The target is the carrier domain of nonribosomal peptide synthetase agiA from Aspergillus flavus.

Target sequence: GPESPTEIMLRQSCAQLFKVNEDIISLDKSFISSGGDSLLALQLNARLREKGLKCTPRDIVEAQSLAELATILNTSY

Starting antibody Fv, each chain numbered sequentially: VH: QITLKESGPTLVKPTQTLTLTCTVSGFSLTSYPVHWIRQPPGKALEWLGVIWRGGGTYYNAAFMSRLTITKDNSKNQVVLTMNNMDPVDTATYYCARSSSEQKALDYWGQGTLVTVSS VL: DIQMTQSPSSLSASVGDRVTITCKASQDIEEYLAWYQQKPGKAPKLLIYDASTRFTGVPDRFSGSGYGTDFTFTISSLQPEDIATYFCQQDYMVHGTFGQGTKLEIK

The two are predicted to dock like this:
Amino acid sequence: GPESPTEIMLRQSCAQLFKVNEDIISLDKSFISSGGDSLLALQLNARLREKGLKCTPRDIVEAQSLAELATILNTSY
Amino acid sequence: QITLKESGPTLVKPTQTLTLTCTVSGFSLTSYPVHWIRQPPGKALEWLGVIWRGGGTYYNAAFMSRLTITKDNSKNQVVLTMNNMDPVDTATYYCARSSSEQKALDYWGQGTLVTVSS
Amino acid sequence: DIQMTQSPSSLSASVGDRVTITCKASQDIEEYLAWYQQKPGKAPKLLIYDASTRFTGVPDRFSGSGYGTDFTFTISSLQPEDIATYFCQQDYMVHGTFGQGTKLEIK
């Protein structure tokens, strides 16, 4: 099915942070599996907060996939 | 009733590998992360690592070269393996759980003292 | 890693006193700070999570406050059974670091 607004935004944000094309970012992979680390998790968290979405760097690393993270972000609001 | 209990050897010689088992009851390992924490005698608590509900792990960088956490959901067991033990690793070792709602370590095992000496 | 610094390292107080312990984080951790009580020879017990929320069964005399980097834990009226070491922990990052502890004694 179509990606949710939060999923689209996560793909875009991760692509910008990792300095890669959006097509490389899979929503089925975790942040860590996609090339993230603790420092990048802090940076993603800051970007999410600027967009009014609340989570922590721990949430970002702990999520089993970016799709799961999107669900966590949506249930926070 | 939620319980966690650590078991394993209490005496280990330098260079040996420590294996500790955390046996849980009253909750499912498929729903709650389990952490390992240690406390050297008279010192602060030191976080070692976590295994999440899906089996992923994350370790304290200071220990990641010699630390492994695994689990068996059907046996309600989480296993800590720490290679190349040294007398400075003498500590009480705890397992504890967290949840996504409150993140804090809400239930702890009683702990087991592991002494490393020749 | 985020360093957590507690003050004081130890204190003595009388039954009935108000006791305050502080915890400072080396960077912004928002409200993601927990307080634990550890009695001699026992495992820590969770008292407060998310800076100010009491865990189930924790007496009203225990409270917490703070946001960002500066956090306070208060016992409003010290009881004899409150002799313990108290620890803070940030759980903002996966590597949840602990403060060094505050040993509380009764005069």
């Amino acid at each position: 099915g179509p990606e949710s607004p939060t999923e689209i935004m996560l793909r875009q944000s991760c692509a910008q942070l990792f300095k890669v094309n959006e097509d490389i970012i899979s929503l089925d992979k975790s942040f860590i599996s996609s090339g993230g680390d603790s420092l990048l998790a802090l940076q993603l968290n800051a970007r999410l907060r600027e967009k009014g979405l609340k989570c922590t760097p721990r949430d970002i690393v702990e999520a089993q996939s970016l799709a799961e993270l999107a669900t966590i972000l949506n249930t926070s609001y | 009733q939620i319980t966690l209990k650590e078991s394993g050897p209490t005496l280990v010689k330098p260079t040996q590998t420590l294996t500790l088992t955390c046996t849980v009851s009253g909750f499912s390992l498929t729903s709650y992360p389990v952490h390992w924490i240690r406390q050297p005698p008279g010192k602060a608590l030191e976080w070692l690592g976590v295994i999440w509900r899906g089996g992923g792990t994350y370790y304290n960088a200071a220990f990641m070269s010699r630390l492994t956490i695994t689990k068996d959901n059907s046996k309600n067991q989480v296993v800590l393996t720490m290679n190349n033990m040294d007398p400075v690793d003498t500590a009480t070792y705890y397992c504890a759980r967290s949840s996504s709602e409150q993140k804090a370590l809400d239930y702890w095992g009683q702990g087991t003292l592991v002494t490393v000496s020749s | 890693d985020i360093q957590m610094t507690q003050s004081p390292s130890s204190l003595s107080a009388s039954v009935g006193d108000r006791v305050t312990i502080t915890c400072k984080a080396s960077q912004d951790i928002e409200e993601y700070l927990a307080w634990y009580q550890q009695k001699p020879g026992k495992a820590p017990k969770l008292l407060i999570y998310d800076a100010s929320t009491r865990f189930t069964g924790v007496p009203d005399r225990f409270s917490g406050s703070g946001y960002g980097t500066d956090f306070t834990f208060t016992i409003s009226s010290l009881q004899p059974e409150d002799i313990a070491t108290y620890f803070c922990q940030q759980d903002y990052m996966v590597h949840g670091t602990f403060g060094q502890g505050t040993k509380l004694e009764i005069k």

All structures and changes in binding described here come from computation, not measurement.

## Trial 1: CDR-L3

With the starting design as the reference, what does light-chain Asp91→Thr do?

Prediction: The variant scores below the reference. Asp91 only grazes target Arg58, but its negative charge may complement that arginine. The variant cannot be placed reliably, so threonine's contacts are unknown.

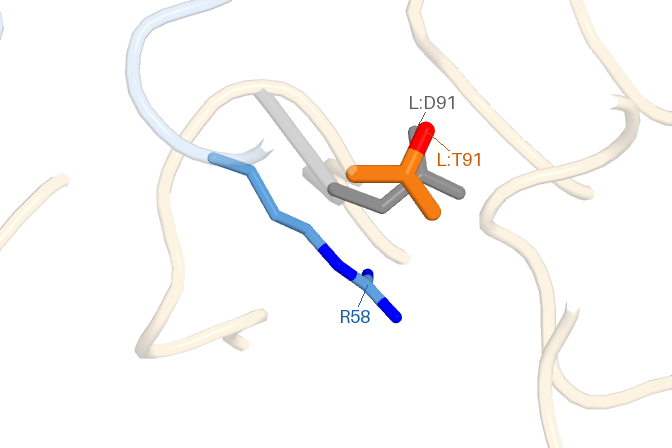
Light-chain Asp91→Thr beside target Arg58, with the old side chain gray, the new one orange and the target blue. Dashes in these pictures mark polar contacts in a single prediction; the discussion ignores those that don't recur across predictions.

## Trial 2: CDR-H2 and CDR-L3

How do heavy-chain Gly54→Lys and light-chain Tyr92→Thr fare together?

Prediction: Predicted affinity falls sharply. Gly54 only brushes target Gln64, whereas Tyr92 hydrogen-bonds to target Asn45, rests against Thr56 and Pro57, and pairs backbones with Arg58. Losing the ring could be costly, but the new pose is uncertain and neither substitution is isolated.

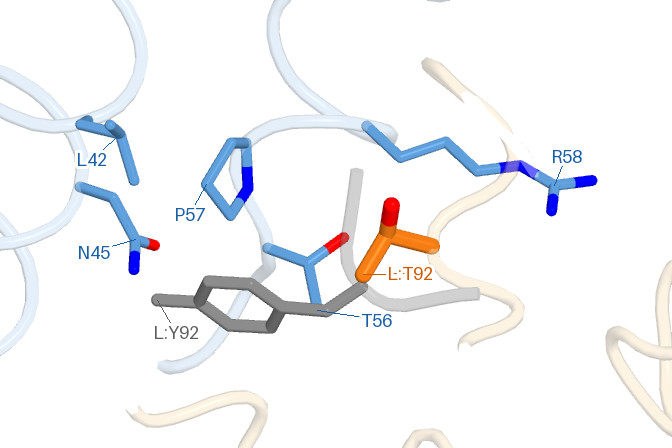
Light-chain Tyr92→Thr, overlaid on the reference pose, with target Asn45, Thr56, Pro57 and Arg58.

## Trial 3: CDR-L1 and CDR-L3

What follows from light-chain Tyr32→Arg and Val94→Tyr?

Prediction: The pair is predicted to weaken binding. Tyr32 lies against target Thr56, and Val94 against target Arg58 and Val61. No dependable pose emerges; added positive charge near a basic surface or crowding by the larger ring could be responsible.

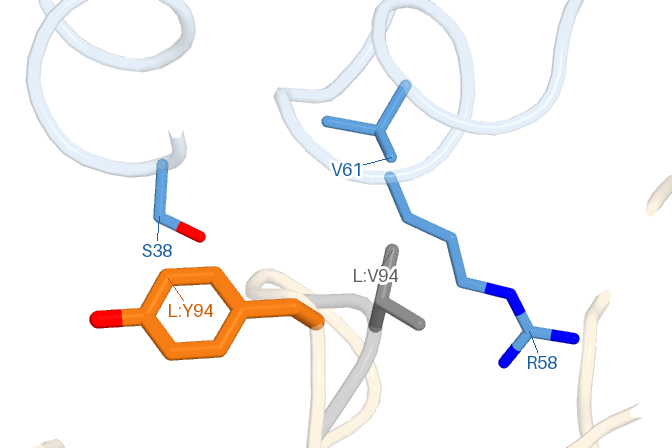
Light-chain Val94→Tyr, overlaid on the reference pose, with target Ser38, Arg58 and Val61.

## Trial 4: CDR-L1

What does light-chain Tyr32→Asn do?

Prediction: Predicted binding is essentially unchanged, and the reference stays. The smaller asparagine hardly reaches target Thr56, suggesting that tyrosine's packing there contributes little.

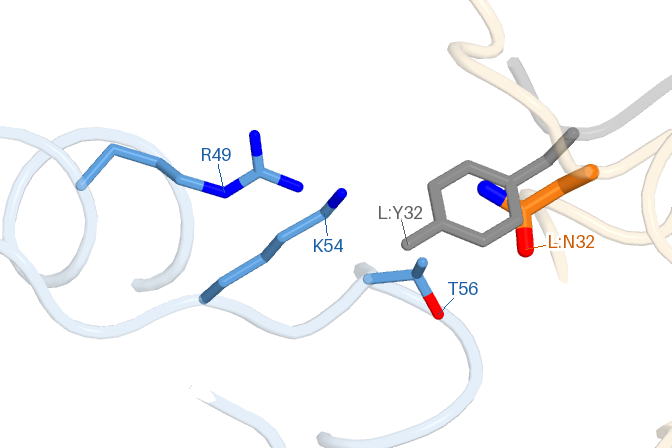
Light-chain Tyr32→Asn with target Arg49, Lys54 and Thr56.

## Trial 5: CDR-H2

How does heavy-chain Gly54→Asp compare?

Prediction: It is predicted to bind worse. Glycine's faint contact with target Gln64 does not explain this, and the variant has no trustworthy pose. The loop may need glycine's small size or backbone freedom.

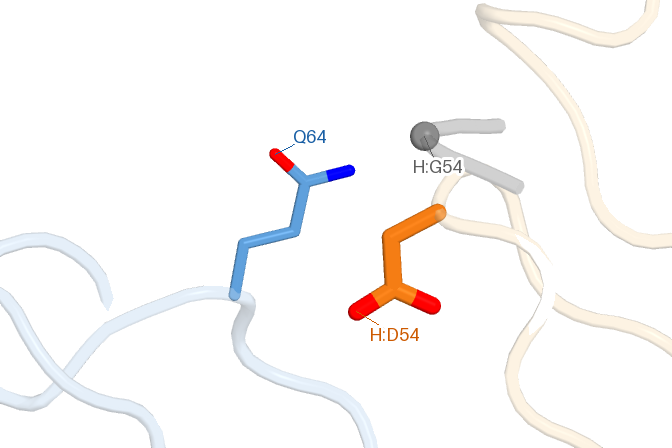
Heavy-chain Gly54→Asp beside target Gln64.

## Trial 6: CDR-L1

What happens with light-chain Glu30→Asp and Glu31→Tyr?

Prediction: Predicted binding is reduced. The glutamates form salt bridges with target Arg49 and Lys54, respectively. Shortening one acid and removing the other may disrupt this pairing, though their effects cannot be separated and the new contacts are unresolved.

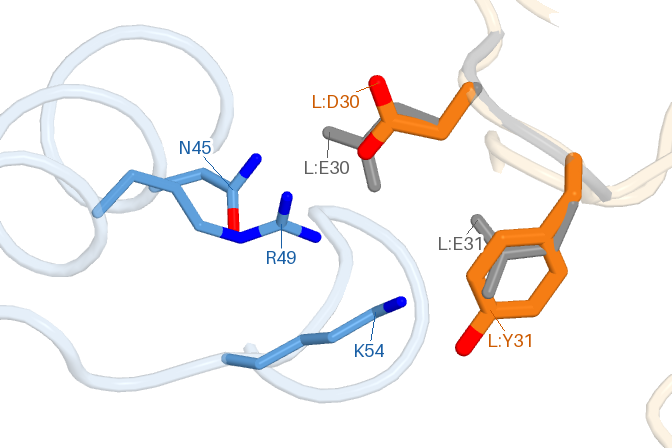
Light-chain Glu30→Asp and Glu31→Tyr, overlaid on the reference pose, with target Asn45, Arg49 and Lys54.

## Trial 7: CDR-L1

How does light-chain Tyr32→His fare?

Prediction: It scores about level with the reference and is not kept. Histidine's ring takes over the packing against target Thr56. Heavy-chain Lys103 gains a salt bridge to target Glu62, without evident net benefit.

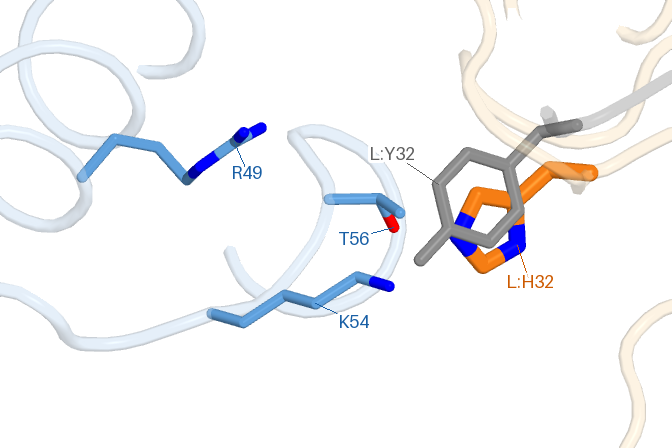
Light-chain Tyr32→His with target Arg49, Lys54 and Thr56.

## Trial 8: CDR-H1

What does heavy-chain Pro33→His do?

Prediction: Predicted affinity rises, and this variant becomes the reference. Proline scarcely meets target Glu62, while histidine hydrogen-bonds to it, as heavy-chain Ser100 now does. Giving that acid polar partners plausibly helps. Elsewhere, heavy-chain Tyr58 gains contact with target Ile32, and heavy-chain Trp52 loses its packing against target Val61.

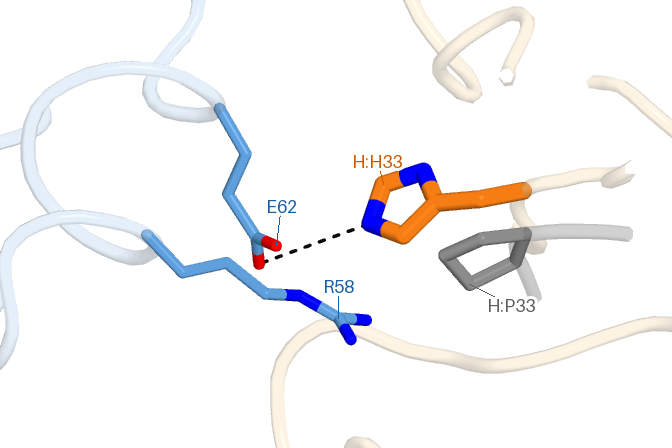
Heavy-chain Pro33→His with target Arg58 and Glu62.

## Trial 9: CDR-L1

What is the effect of light-chain Glu30→Trp?

Prediction: The variant scores below the new reference. Tryptophan leans on target Arg49, apparently a poor exchange for glutamate's salt bridge. Heavy-chain His33 and Tyr58 also lose their respective links to target Glu62 and Ile32.

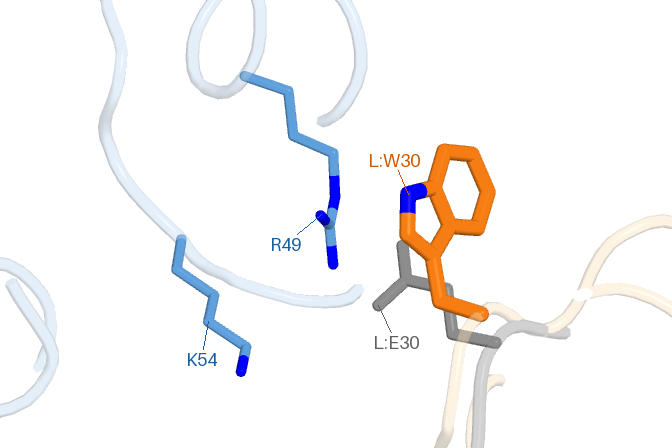
Light-chain Glu30→Trp with target Arg49 and Lys54.

## Trial 10: CDR-L1

How does light-chain Tyr32→Ser compare?

Prediction: Predicted affinity holds roughly steady, and the reference stays. Serine gives up most of the contact with target Thr56, again suggesting that the ring is dispensable. The backbone of heavy-chain Gly54 gains a hydrogen bond to target Gln64, while heavy-chain Tyr58 leaves target Ile32.

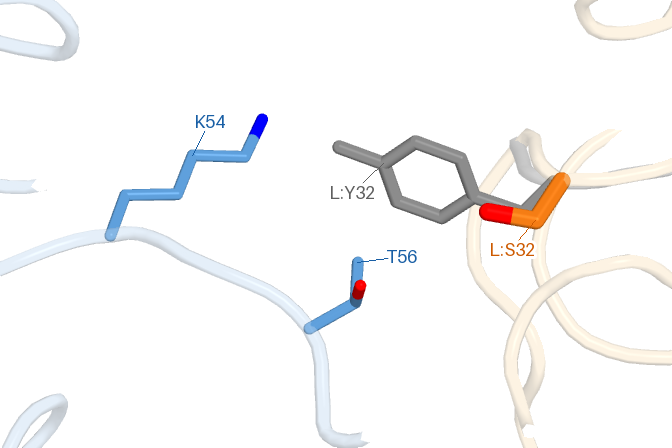
Light-chain Tyr32→Ser with target Lys54 and Thr56.

## Trial 11: CDR-H2

What follows from heavy-chain Trp52→Arg?

Prediction: The substitution is predicted to weaken binding. Arginine keeps the packing against target Glu62 and adds a hydrogen bond to Val61's backbone, while light-chain Tyr32 reaches target Lys54. However, heavy-chain Tyr58 and Ser100 lose their respective contacts with target Ile32 and Glu62. An aromatic ring may support this patch better.

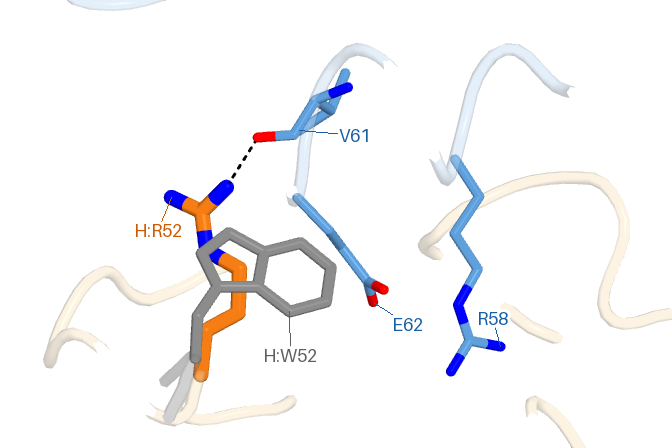
Heavy-chain Trp52→Arg with target Arg58, Val61 and Glu62.

## Trial 12: CDR-L3

What does light-chain Tyr92→Trp do?

Prediction: Predicted binding is about unchanged, so tyrosine stays. Tryptophan preserves the packing against target Thr56 and Pro57 and the backbone bond to Arg58, which seem to matter more than the lost hydrogen bond to Asn45. Heavy-chain Lys103 gains contact with target Thr56, while heavy-chain His33 loses its bond to target Glu62.

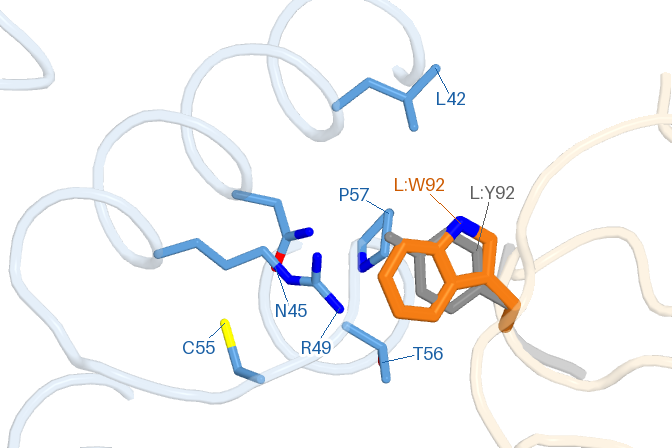
Light-chain Tyr92→Trp with target Leu42, Asn45, Thr56 and Pro57.

## Trial 13: CDR-H3

How does heavy-chain Lys103→Tyr fare?

Prediction: It is predicted to bind far worse. Lysine forms a salt bridge with target Asp59 and meets Arg58 through packing and a backbone hydrogen bond. Bulky, neutral tyrosine cannot supply that charge and may fit poorly, though no reliable pose shows this.

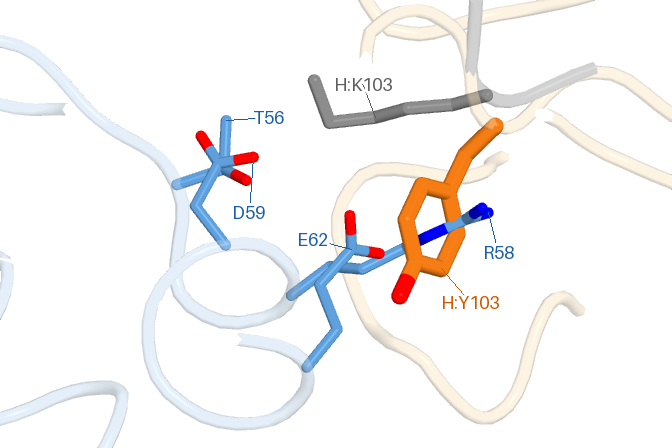
Heavy-chain Lys103→Tyr, overlaid on the reference pose, with target Thr56, Arg58, Asp59 and Glu62.

## Trial 14: CDR-L1

What happens with light-chain Glu30→Gln?

Prediction: Predicted affinity falls. Similar in size but neutral, glutamine touches target Arg49 without a salt bridge. As with tryptophan, the missing charge is a likely cause, although heavy-chain His33 and Tyr58 again lose their links to target Glu62 and Ile32.

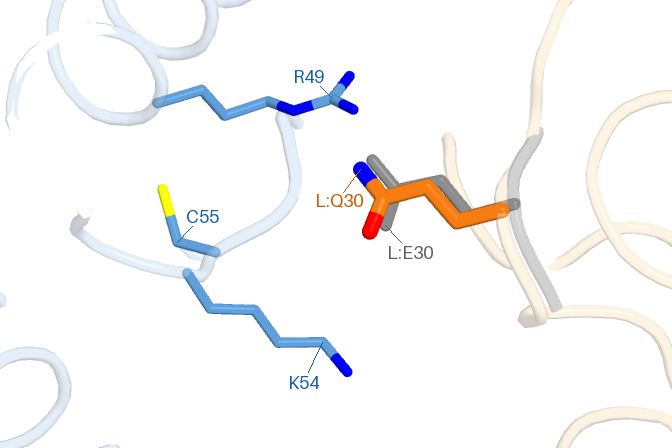
Light-chain Glu30→Gln with target Arg49, Lys54 and Cys55.

## Trial 15: CDR-L3

What is the effect of light-chain His95→Glu?

Prediction: Predicted binding is greatly improved, and Glu95 joins heavy-chain His33 in the reference. His95 has no stable target partner, whereas glutamate hydrogen-bonds to target Ser38, and heavy-chain Tyr58 gains a bond to that serine's backbone. Anchoring the serine appears to outweigh the loss of light-chain Glu31's salt bridge to target Lys54 and light-chain Val94's packing against target Arg58.

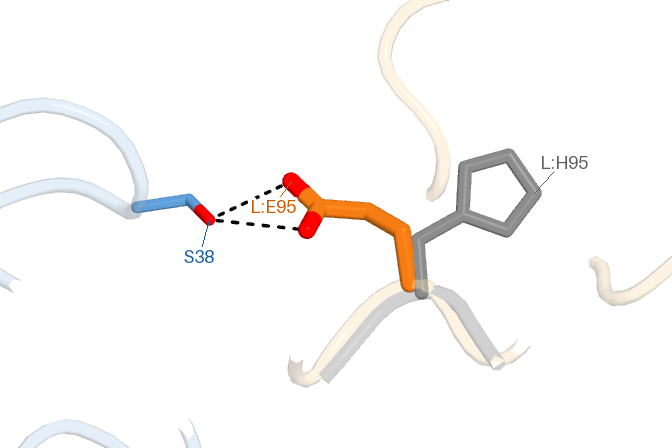
Light-chain His95→Glu beside target Ser38.

## Trial 16: CDR-H1 and CDR-H2

How do heavy-chain His35→Arg and Trp52→Phe fare together?

Prediction: The variant scores above the reference and replaces it. His35 only skims target Arg58; arginine forms a salt bridge with target Glu62, despite sitting near Arg58's like charge. Phenylalanine retains tryptophan's packing against target Val61 and Glu62.

Light-chain Asp91 gains a salt bridge to target Arg58, and light-chain Tyr92 reaches target Leu42, while heavy-chain Ser100 loses its bond to target Glu62. The new charge pairs may explain the gain, but neither substitution can be credited alone.

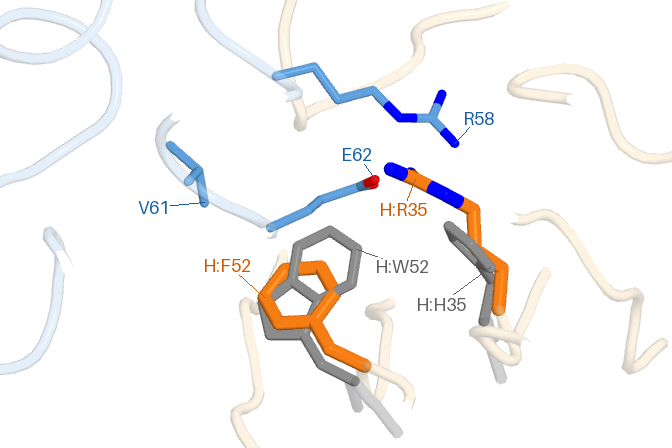
Heavy-chain His35→Arg and Trp52→Phe with target Arg58, Val61 and Glu62.

## Trial 17: CDR-L3

What does light-chain Val94→Lys do?

Prediction: Predicted affinity falls steeply. Valine makes a compact nonpolar contact with target Val61. The variant's placement is uncertain, but a long, positive side chain probably suits neither that surface nor nearby target Arg58.

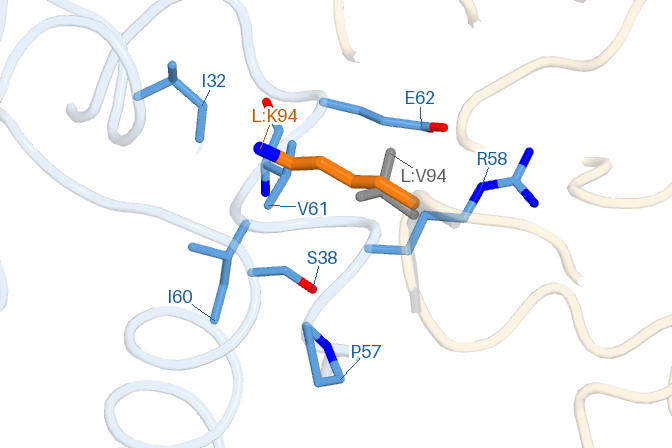
Light-chain Val94→Lys, overlaid on the reference pose, with target Pro57, Arg58 and Val61.

## Trial 18: CDR-H2

How does heavy-chain Tyr58→Gly compare?

Prediction: It scores far below the reference. Tyrosine covers target Ile32 and Val61 and hydrogen-bonds to Ser38's backbone. Glycine makes no lasting contact, which likely explains the drop. Light-chain Asp91 also loses its salt bridge to target Arg58, although light-chain Val94 regains contact with that arginine.

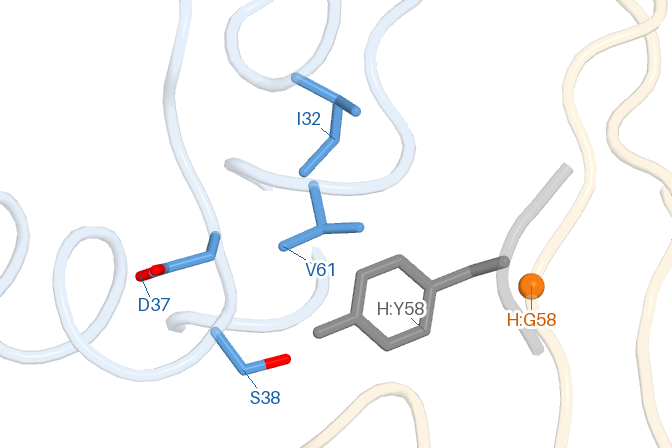
Heavy-chain Tyr58→Gly with target Ile32, Asp37, Ser38 and Val61.

## What the target wants

The best design overall comes from trial 16 and is predicted to bind far better than the start. It carries heavy-chain Pro33→His, His35→Arg and Trp52→Phe, plus light-chain His95→Glu.

Final design: VH: QITLKESGPTLVKPTQTLTLTCTVSGFSLTSYHVRWIRQPPGKALEWLGVIFRGGGTYYNAAFMSRLTITKDNSKNQVVLTMNNMDPVDTATYYCARSSSEQKALDYWGQGTLVTVSS VL: DIQMTQSPSSLSASVGDRVTITCKASQDIEEYLAWYQQKPGKAPKLLIYDASTRFTGVPDRFSGSGYGTDFTFTISSLQPEDIATYFCQQDYMVEGTFGQGTKLEIK

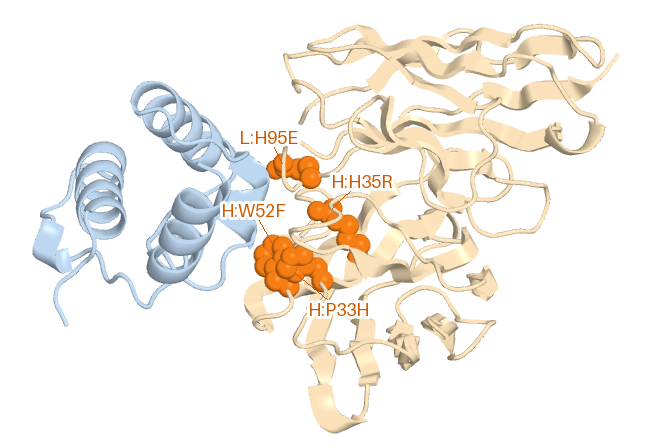
The final complex, with the target pale blue, the binder pale orange and side chains that differ from the start as orange spheres.

The predictions favor matched charges and polar partners. In the heavy chain, that means Lys103 for target Asp59, and His33 and Arg35 (tested only alongside Phe52) for target Glu62. In the light chain, it means Glu30 for target Arg49, Asp91 for target Arg58 and Glu95 for target Ser38.

They also favor aromatic rings at heavy-chain 52 and 58 and compact, nonpolar light-chain Val94 around target Val61, and probably a ring at light-chain 92 over target Thr56 and Pro57. Light-chain 32 tolerates asparagine, histidine or serine.

They disfavor neutralizing light-chain Glu30 or Asp91, adding charge at heavy-chain 52 or 54, and especially putting lysine at light-chain 94, tyrosine at heavy-chain 103 or glycine at heavy-chain 58.